User: The target is a transporter from Betaproteobacteria.

Target sequence: MSRLIQTSILFVLLTFSAHAEYAEHAKISVQNAWIRPTVPLQKVTGAFMTITSTTAARLVGMTSPVADHVEIHEMLVENDIMKMRAVPSLPLTADKSLELKPGGYHVMLFGLHQQVKAGDSVPLTLIIEDSNKKRTSVTVKAAAKSATAY

Starting nanobody, with both chains numbered sequentially: QVQLQESGGGLVQAGGSLTLSCAVSGLTSSPDGMGWFRQAPGKEREFVAAINLIDGRTYYTDSVKGRFTISRDNAKNTVFLQMNSLKPEDTAVYYCAAGYNLFDPMLPLKEAYNYWGQGTQVTVSS

This is the structural model for those sequences.
């Protein structure tokens, strides 16, 4: 057996070990992203979506080019006192959905630069932090639509 | 032309009561929500109370809960603010606001409203 054959076998084992060290990052899926249209001069709106992750992660922020800033909020109501607070992050449990919806956790866009019209496609960028504290961005398009037509 | 008209303001002694009303005219459709905000001199306009006109849910800032009551008369597009047990700290110009495309977390936010009244003064003397 030549030295080239042994070197080829060792090289194959090294490449296999290198592939084993290349861990798969969390895969983020966003479903049903939508944003409430606004009327003229309305400077704030809400956005909603369903998020899943293949591994444990955290939603640690959101941005959009259409607004001065974007926050993740929780609405709490106690004795008709509404306490709406920004939450710094939300956990994403592996293979479970996180629903951002009008009656729960939701997205608030503040300082809108212009009216969001029905039929617009609004970019939202999710900032995701994995279990290794590495941050990635996922951009989705939220459809601007009226809440209901019946 | 859309107009919001507040009425019922005035001077009252501490512990007294006032009822504010806000009549809305010139709308082609009923608003999704209405609210009361107030502004003391040198301060930002702040949330007082709001009502979701779709389902009738009401919300209050903490300092007025139990003393103030927001209510509506949908037949006239009119919203009321009953203010009881008034304190000098309640002295402000009170503004009515109306908005569309609202969900409840937007109701306390002045930036969510696109129609405003001119305001009515409430003065509470000690």
């Amino acid at each position: 057996m030549s030295r080239l054959i042994q070197t080829s076998i060792l090289f194959v084992l090294l490449t296999f070990s290198a592939h084993a060290e290349y861990a798969e990052h969390a895969k983020i899926s966003v479903q049903n992203a939508w944003i409430r249209p606004t009327v003229p001069l309305q400077k704030v709106t809400g956005a909603f979506m369903t998020i899943t992750s293949t591994t444990a992660a955290r939603l640690v922020g959101m941005t959009s080019p259409v607004a001065d800033h974007v926050e993740i909020h929780e609405m709490l109501v106690e004795n008709d006192i509404m306490k709406m607070r920004a939450v710094p992050s939300l956990p994403l449990t592996a293979d479970k959905s996180l629903e951002l919806k009008p009656g729960g956790y939701h997205v608030m866009l503040f300082g809108l630069h212009q009216q969001v019209k029905a039929g617009d496609s609004v970019p939202l960028t999710l900032i995701i932090e994995d279990s290794n504290k590495k941050r990635t961005s996922v951009t989705v398009k939220a459809a601007a639509k009226s809440a209901t037509a019946y | 032309q859309v107009q919001l008209q507040e009425s019922g303001g005035g001077l009252v002694q501490a512990g007294g009561s006032l009822t504010l009303s806000c009549a809305v005219s010139g709308l082609t459709s009923s608003p999704d929500g209405m609210g009361w905000f107030r502004q003391a001199p040198g301060k930002e306009r702040e949330f007082v109370a709001a009502i979701n006109l779709i389902d009738g849910r009401t919300y209050y800032t903490d300092s007025v809960k139990g003393r103030f009551t927001i209510s509506r008369d949908n037949a006239k597009n009119t919203v009321f603010l009953q203010m009881n047990s008034l304190k000098p700290e309640d002295t402000a110009v009170y503004y009515c606001a109306a908005g569309y495309n609202l969900f409840d977390p937007m109701l306390p936010l002045k930036e969510a409203y696109n129609y405003w009244g001119q305001g009515t003064q409430v003065t509470v003397s000690s």

Advisor: All structures and effects discussed here are computed predictions, and none has been measured experimentally.

User: Could you help me understand how Gly56Lys/Leu109His affects the binder's recognition of the target?

Advisor: Predicted recognition improves, and this mutant becomes the baseline. In CDR3, Leu109 lies against the target's Val44, Met84 and Phe110, while histidine keeps only Phe110. In CDR2, Gly56 has no stable contact, and lysine just grazes target Asp80.

The contacts nearby shift: binder Arg57 replaces Tyr59 against target Val77, and binder Tyr60 lets go of target Asp80 as binder Thr58 forms backbone hydrogen bonds with target Asp80 and Met82. This pairing may explain the gain, though neither mutation can be credited alone.

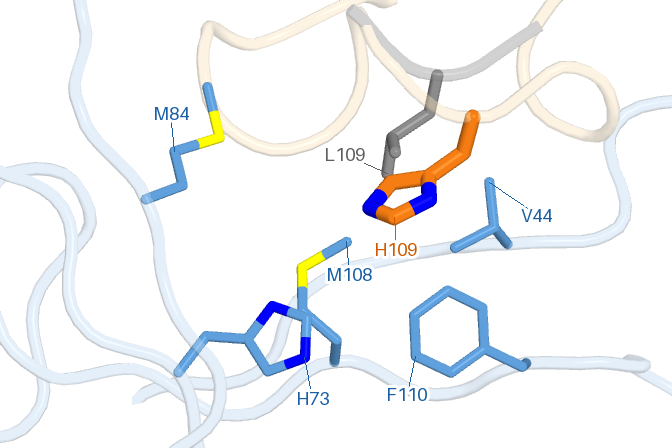
Leu109His is shown with the old side chain in gray, the new one in orange, and target residues including Val44, Met84 and Phe110 in blue. Dashes in these pictures mark polar contacts in a single prediction; the discussion ignores those that don't recur across predictions.

User: Before I put Phe103Glu/Glu111Tyr on the order sheet, does it hurt binding?

Advisor: Yes, binding is predicted to suffer. Phe103 in CDR3 nestles among the target's Arg36, Gly46, Phe48 and Pro102. Glutamate makes a salt bridge to Arg36 and reaches target Trp34, but loses Gly46 and Pro102. Tyr111 keeps the backbone bond to target Lys43 without the former packing on Lys43 and Val44, and the binder's Thr58 pairing disappears. A charge seems a poor trade for a ring in this largely nonpolar pocket, although either mutation could contribute.

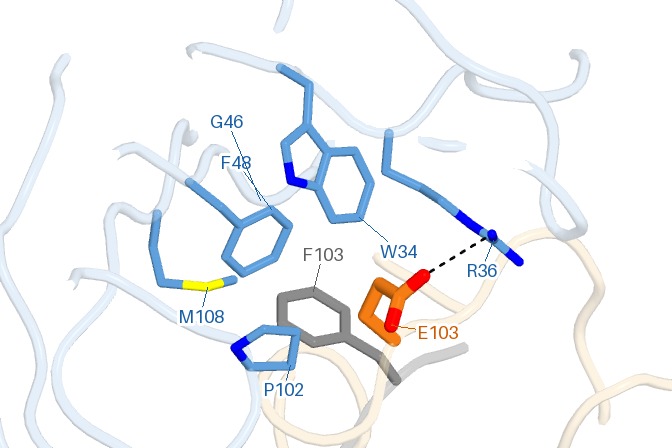
Phe103Glu is shown with target Trp34, Arg36, Phe48 and Pro102.

User: Report the expected binding outcome of Phe103Tyr relative to the baseline.

Advisor: It is likely comparable, so the baseline keeps phenylalanine. Tyrosine retains the target's Arg36, Phe48 and Pro102 and exchanges Gly46 for Tyr150. Preserving the aromatic ring probably preserves the fit, with no evident benefit from the hydroxyl.

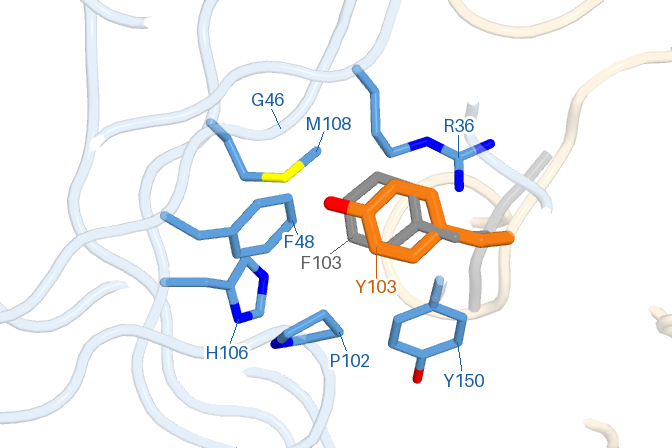
Phe103Tyr is shown with target Arg36, Phe48, Pro102 and Tyr150.

User: I wonder what Pro105Asp/Leu107Tyr does to recognition.

Advisor: Predicted recognition suffers. In CDR3, Pro105 rests against the target's Met75, His106 and Met108, whereas aspartate keeps only His106. Tyr107 loses leucine's faint contact with target Met82, and the Arg57 and Thr58 contacts in CDR2 drop away. Placing a carboxylate beside methionines may be costly, but the two mutations are not separated here.

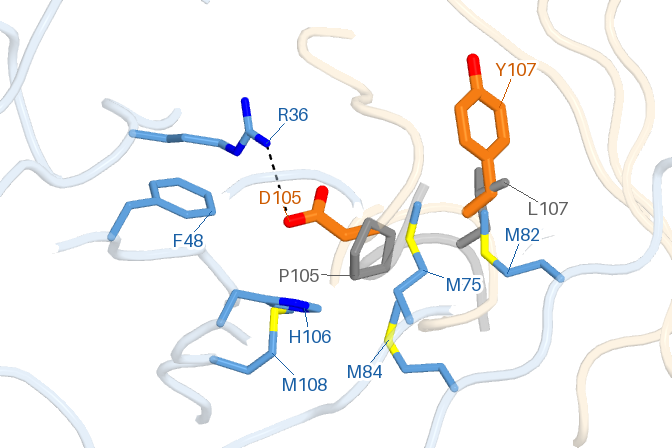
Pro105Asp/Leu107Tyr is shown with target Met75, Met82, His106 and Met108.

User: Before I order Pro108Leu/Asn114Thr, tell me: does it hurt binding?

Advisor: Yes, modelled binding weakens. In CDR3, Leu108 keeps proline's contact with target Met84 and adds Met82, while Thr114, like asparagine, only skims target Val39 and Pro40. Other packing appears too, but binder Arg57 leaves target Val77 and the Thr58 backbone bonds break. The extra nonpolar contact may not repay a change in how the loops sit.

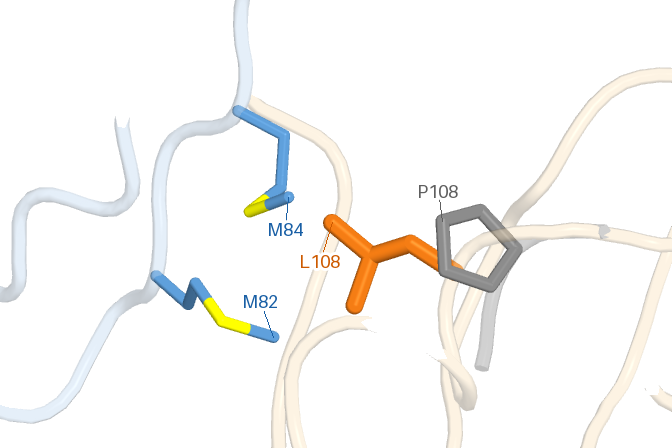
Pro108Leu is shown with target Met82 and Met84.

User: Report the expected outcome of Phe103Gln against the baseline.

Advisor: Binding is likely impaired. Glutamine hydrogen-bonds to target Arg36 but gives up the ring's packing throughout the pocket, and CDR2 slips back toward its starting contacts. This single mutation supports the inference that a polar bond cannot replace a broad aromatic surface here.

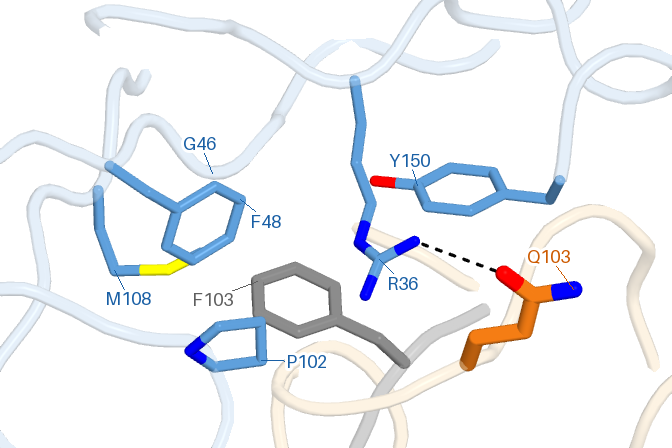
Phe103Gln is shown with target Arg36, Gly46, Phe48 and Pro102.

User: Could you explain the effect of Pro105Gly on recognition?

Advisor: Recognition is predicted to improve, making this the new baseline. Proline's packing on the target's Met75, His106 and Met108 gives way to glancing contacts with Met84, His106 and Met108. Its neighbours gain, however: binder Phe103 reaches target His106, and binder Met106 meets target Thr45. Glycine's small size and flexible backbone may let them settle more closely.

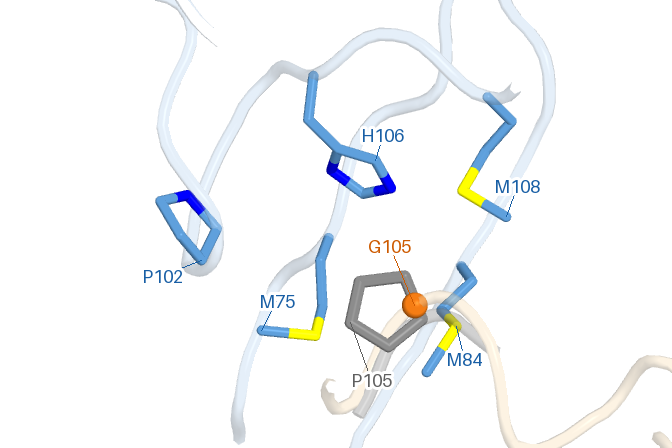
Pro105Gly is shown with target Met75, Met84, His106 and Met108.

User: Before Leu53Gly/Glu111Trp goes on the order sheet, does it hurt binding?

Advisor: No, it is predicted to help, and both mutations join the baseline. Position 53 in CDR2 has no lasting target contact with either side chain. Trp111 in CDR3, like glutamate, lies against target Lys43 and bonds to its backbone. The contacts do not explain the gain.

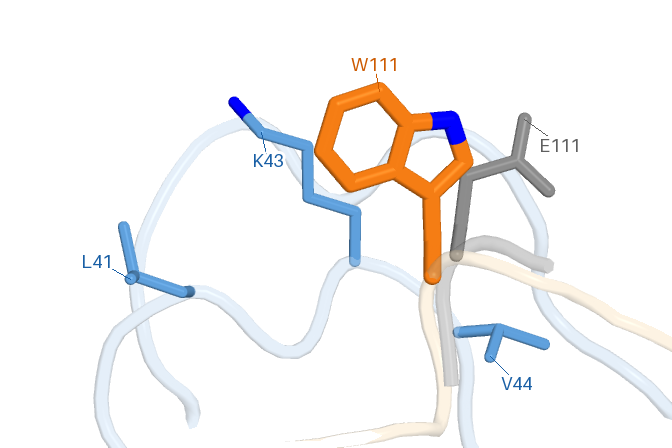
Glu111Trp is shown with target Leu41, Lys43 and Val44.

User: Give the expected binding outcome of Pro108Ser relative to the baseline.

Advisor: It is likely to be severely impaired. Proline sits against target Met84, while serine only brushes Met82 and Met84. Despite some new packing elsewhere, binder Arg57 loses target Met82 and the Thr58 pairing goes. Since the mutant carrying the nonpolar Leu108 also falls short, proline's rigidity may matter as well as its hydrophobic surface.

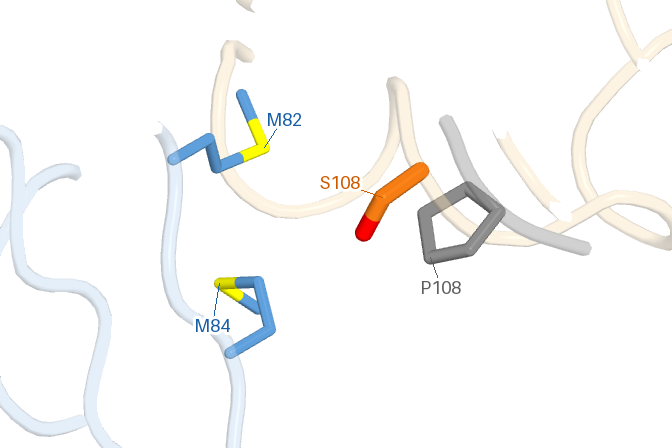
Pro108Ser is shown with target Met82 and Met84.

User: I wonder how Asn101Leu affects recognition of the target.

Advisor: Predicted recognition suffers greatly. Asn101 in CDR3 hydrogen-bonds to the backbone of target Pro37, touches Val39, and bonds to Gln42 through both its side chain and its backbone. Leucine merely leans on target Pro37 and Thr38. It is similar in size but lacks the amide, which suggests that this target loop needs a hydrogen-bonding partner.

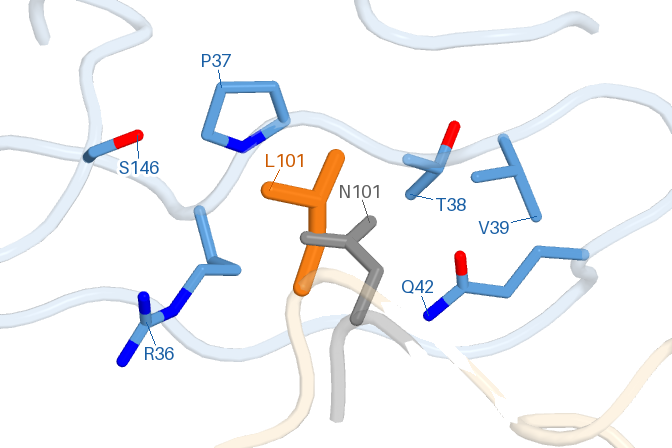
Asn101Leu is shown with target Pro37, Thr38, Val39 and Gln42.

User: Before I order Asn101Ile/Gly105Pro, does it hurt binding?

Advisor: Yes, expected binding falls sharply, and no reliable bound arrangement emerges. Isoleucine cannot make asparagine's side-chain bonds to target Pro37 and Gln42, and proline undoes an earlier gain. Because earlier designs dock with Pro105, losing Asn101 is plausibly the larger problem.

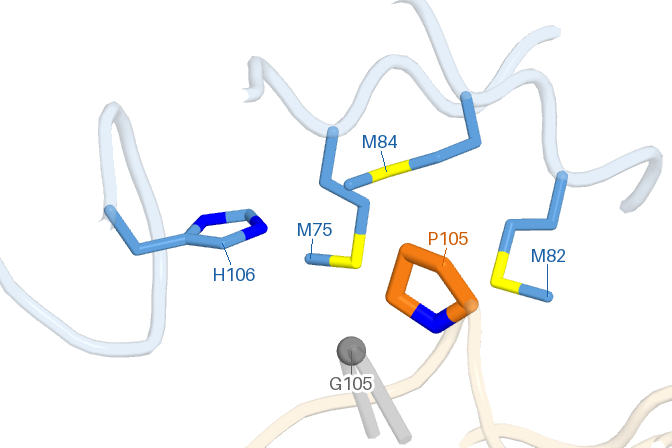
Gly105Pro is shown with target Met75, Met82, Met84 and His106.

User: Report the expected outcome of Tyr59Phe/Asn101Asp relative to the baseline.

Advisor: Binding is likely much impaired, and the mutant's placement is too uncertain to assign contacts. In the baseline, Tyr59 in CDR2 lies along the target's Met82, Lys83 and Met84, and phenylalanine retains its ring. Aspartate keeps the shape of Asn101 but adds a charge and cannot donate a side-chain hydrogen bond to the carbonyl of target Pro37, a possible cause of the loss.

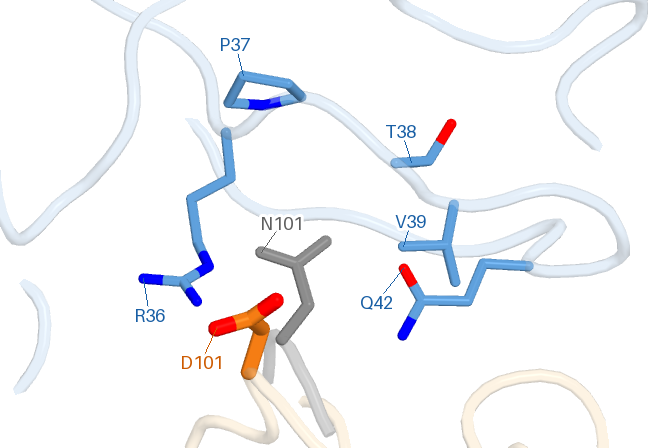
Asn101Asp is laid onto the earlier design's pose beside target Pro37, Val39 and Gln42.

User: Help me understand what Leu102Tyr does to recognition.

Advisor: Modelled recognition suffers badly. Leu102 in CDR3 makes only light contact with target Arg36 and Gln42, yet with tyrosine the binder has no dependable position on the target. Those contacts do not account for so large an effect, though a bulkier ring might disturb the loop between binder Asn101 and Phe103.

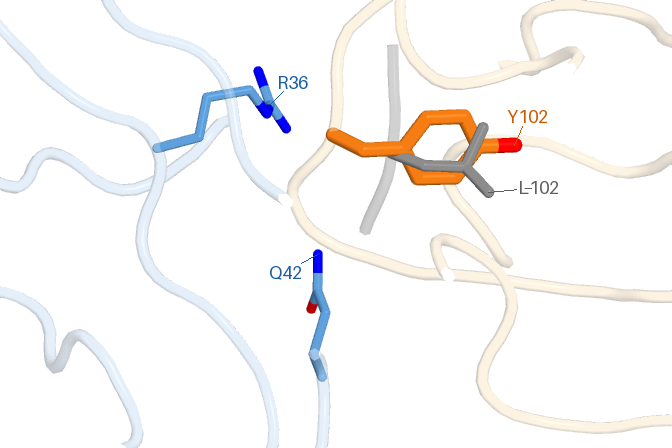
Leu102Tyr is shown with target Arg36 and Gln42.

User: Before I add Arg57Ile/Tyr59Phe to the order, does it hurt binding?

Advisor: No, it is predicted to be essentially neutral, and the baseline stands. Ile57 keeps arginine's contacts with target Val77 and Met82 but loses Asp80, while Phe59 keeps target Met82 and Met84 but loses Lys83. Nonpolar packing seems to be the main job of these CDR2 side chains. Tolerance of Phe59 here also points to Asn101Asp as the likelier culprit in the earlier pair.

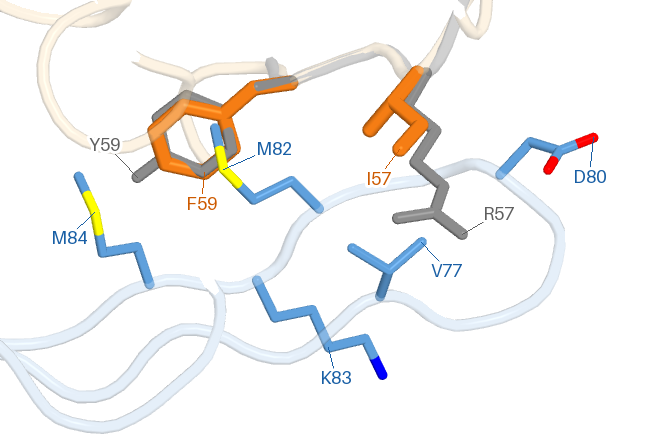
Arg57Ile/Tyr59Phe is shown with target Val77, Asp80, Met82, Lys83 and Met84.

User: Report the expected binding outcome of Asp104Gln/Asn114Leu against the baseline.

Advisor: It is likely far weaker. In CDR3, Asp104 touches target Met75 and Met82, and glutamine swaps Met82 for Tyr150. Leu114 meets target Leu41 in place of asparagine's slight contacts with Val39 and Gln42. Binder Arg57 loses target Val77 and Met82, and the backbone bond with target Asp80 passes from binder Thr58 to Tyr60. That shift may be the cost, and either mutation could cause it.

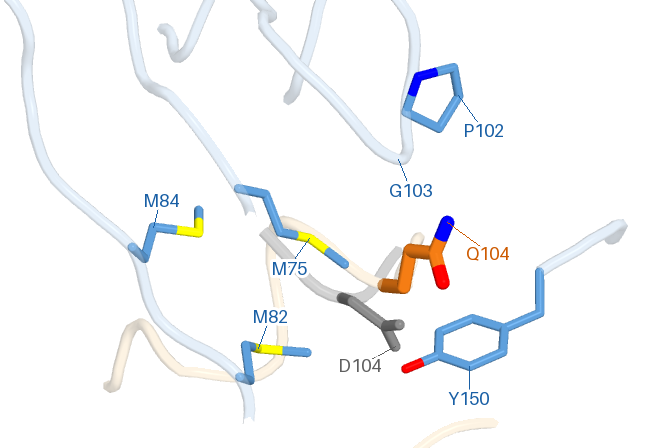
Asp104Gln is shown with target Met75, Met82 and Tyr150.

User: I wonder how well the binder recognises the target with Thr58Ile/Pro108Lys.

Advisor: Predicted recognition is far poorer, with no trustworthy model of the complex. In the baseline, Thr58 pairs with the backbone of target Asp80 and Met82, and Pro108 rests on target Met84. Isoleucine could in principle keep those backbone bonds, whereas lysine replaces a rigid ring with a flexible, charged chain. Damage at 108 would fit the other mutants there, but Ile58 may contribute.

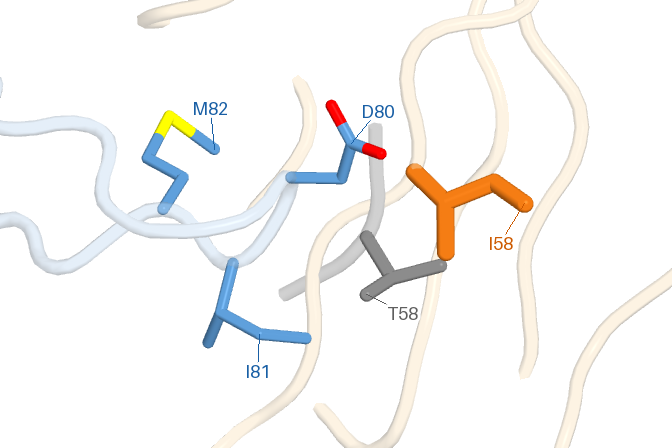
Thr58Ile is shown with target Asp80, Ile81 and Met82.

User: Which design comes out best overall?

Advisor: The design carrying Leu53Gly/Gly56Lys/Pro105Gly/Leu109His/Glu111Trp is predicted to bind far better than the starting nanobody, and its interface is modelled with confidence.

Final sequence: QVQLQESGGGLVQAGGSLTLSCAVSGLTSSPDGMGWFRQAPGKEREFVAAINGIDKRTYYTDSVKGRFTISRDNAKNTVFLQMNSLKPEDTAVYYCAAGYNLFDGMLPHKWAYNYWGQGTQVTVSS

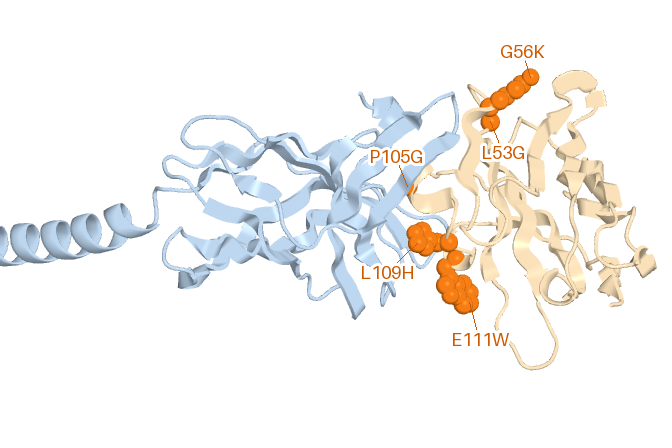
The final complex is shown with the target in pale blue, the binder in pale orange, and side chains that differ from the start as orange spheres.

User: What does this target want from a binder?

Advisor: The predictions favor a CDR3 built around asparagine at 101 to hydrogen-bond with target Pro37 and Gln42, an aromatic ring at 103 against target Arg36, Phe48 and Pro102, and proline at 108 against target Met84. They prefer glycine to proline at 105. His109 beside target Phe110 and Trp111 beside target Lys43 belong to the best design, as do Gly53 and Lys56, but each arrives in a pair and its own contribution is unknown.

In CDR2, they favor backbone pairing of Thr58 with target Asp80 and Met82, flanked by side chains at 57 and 59 that offer nonpolar surface to target Val77, Met82 and Met84. Many mutants with weaker predicted binding lose some or all of this pairing, even when the mutations lie in CDR3.

They argue against replacing Asn101 or Pro108, putting glutamate or glutamine at 103, or enlarging Leu102 to tyrosine. The pairs Pro105Asp/Leu107Tyr and Asp104Gln/Asn114Leu are also disfavored.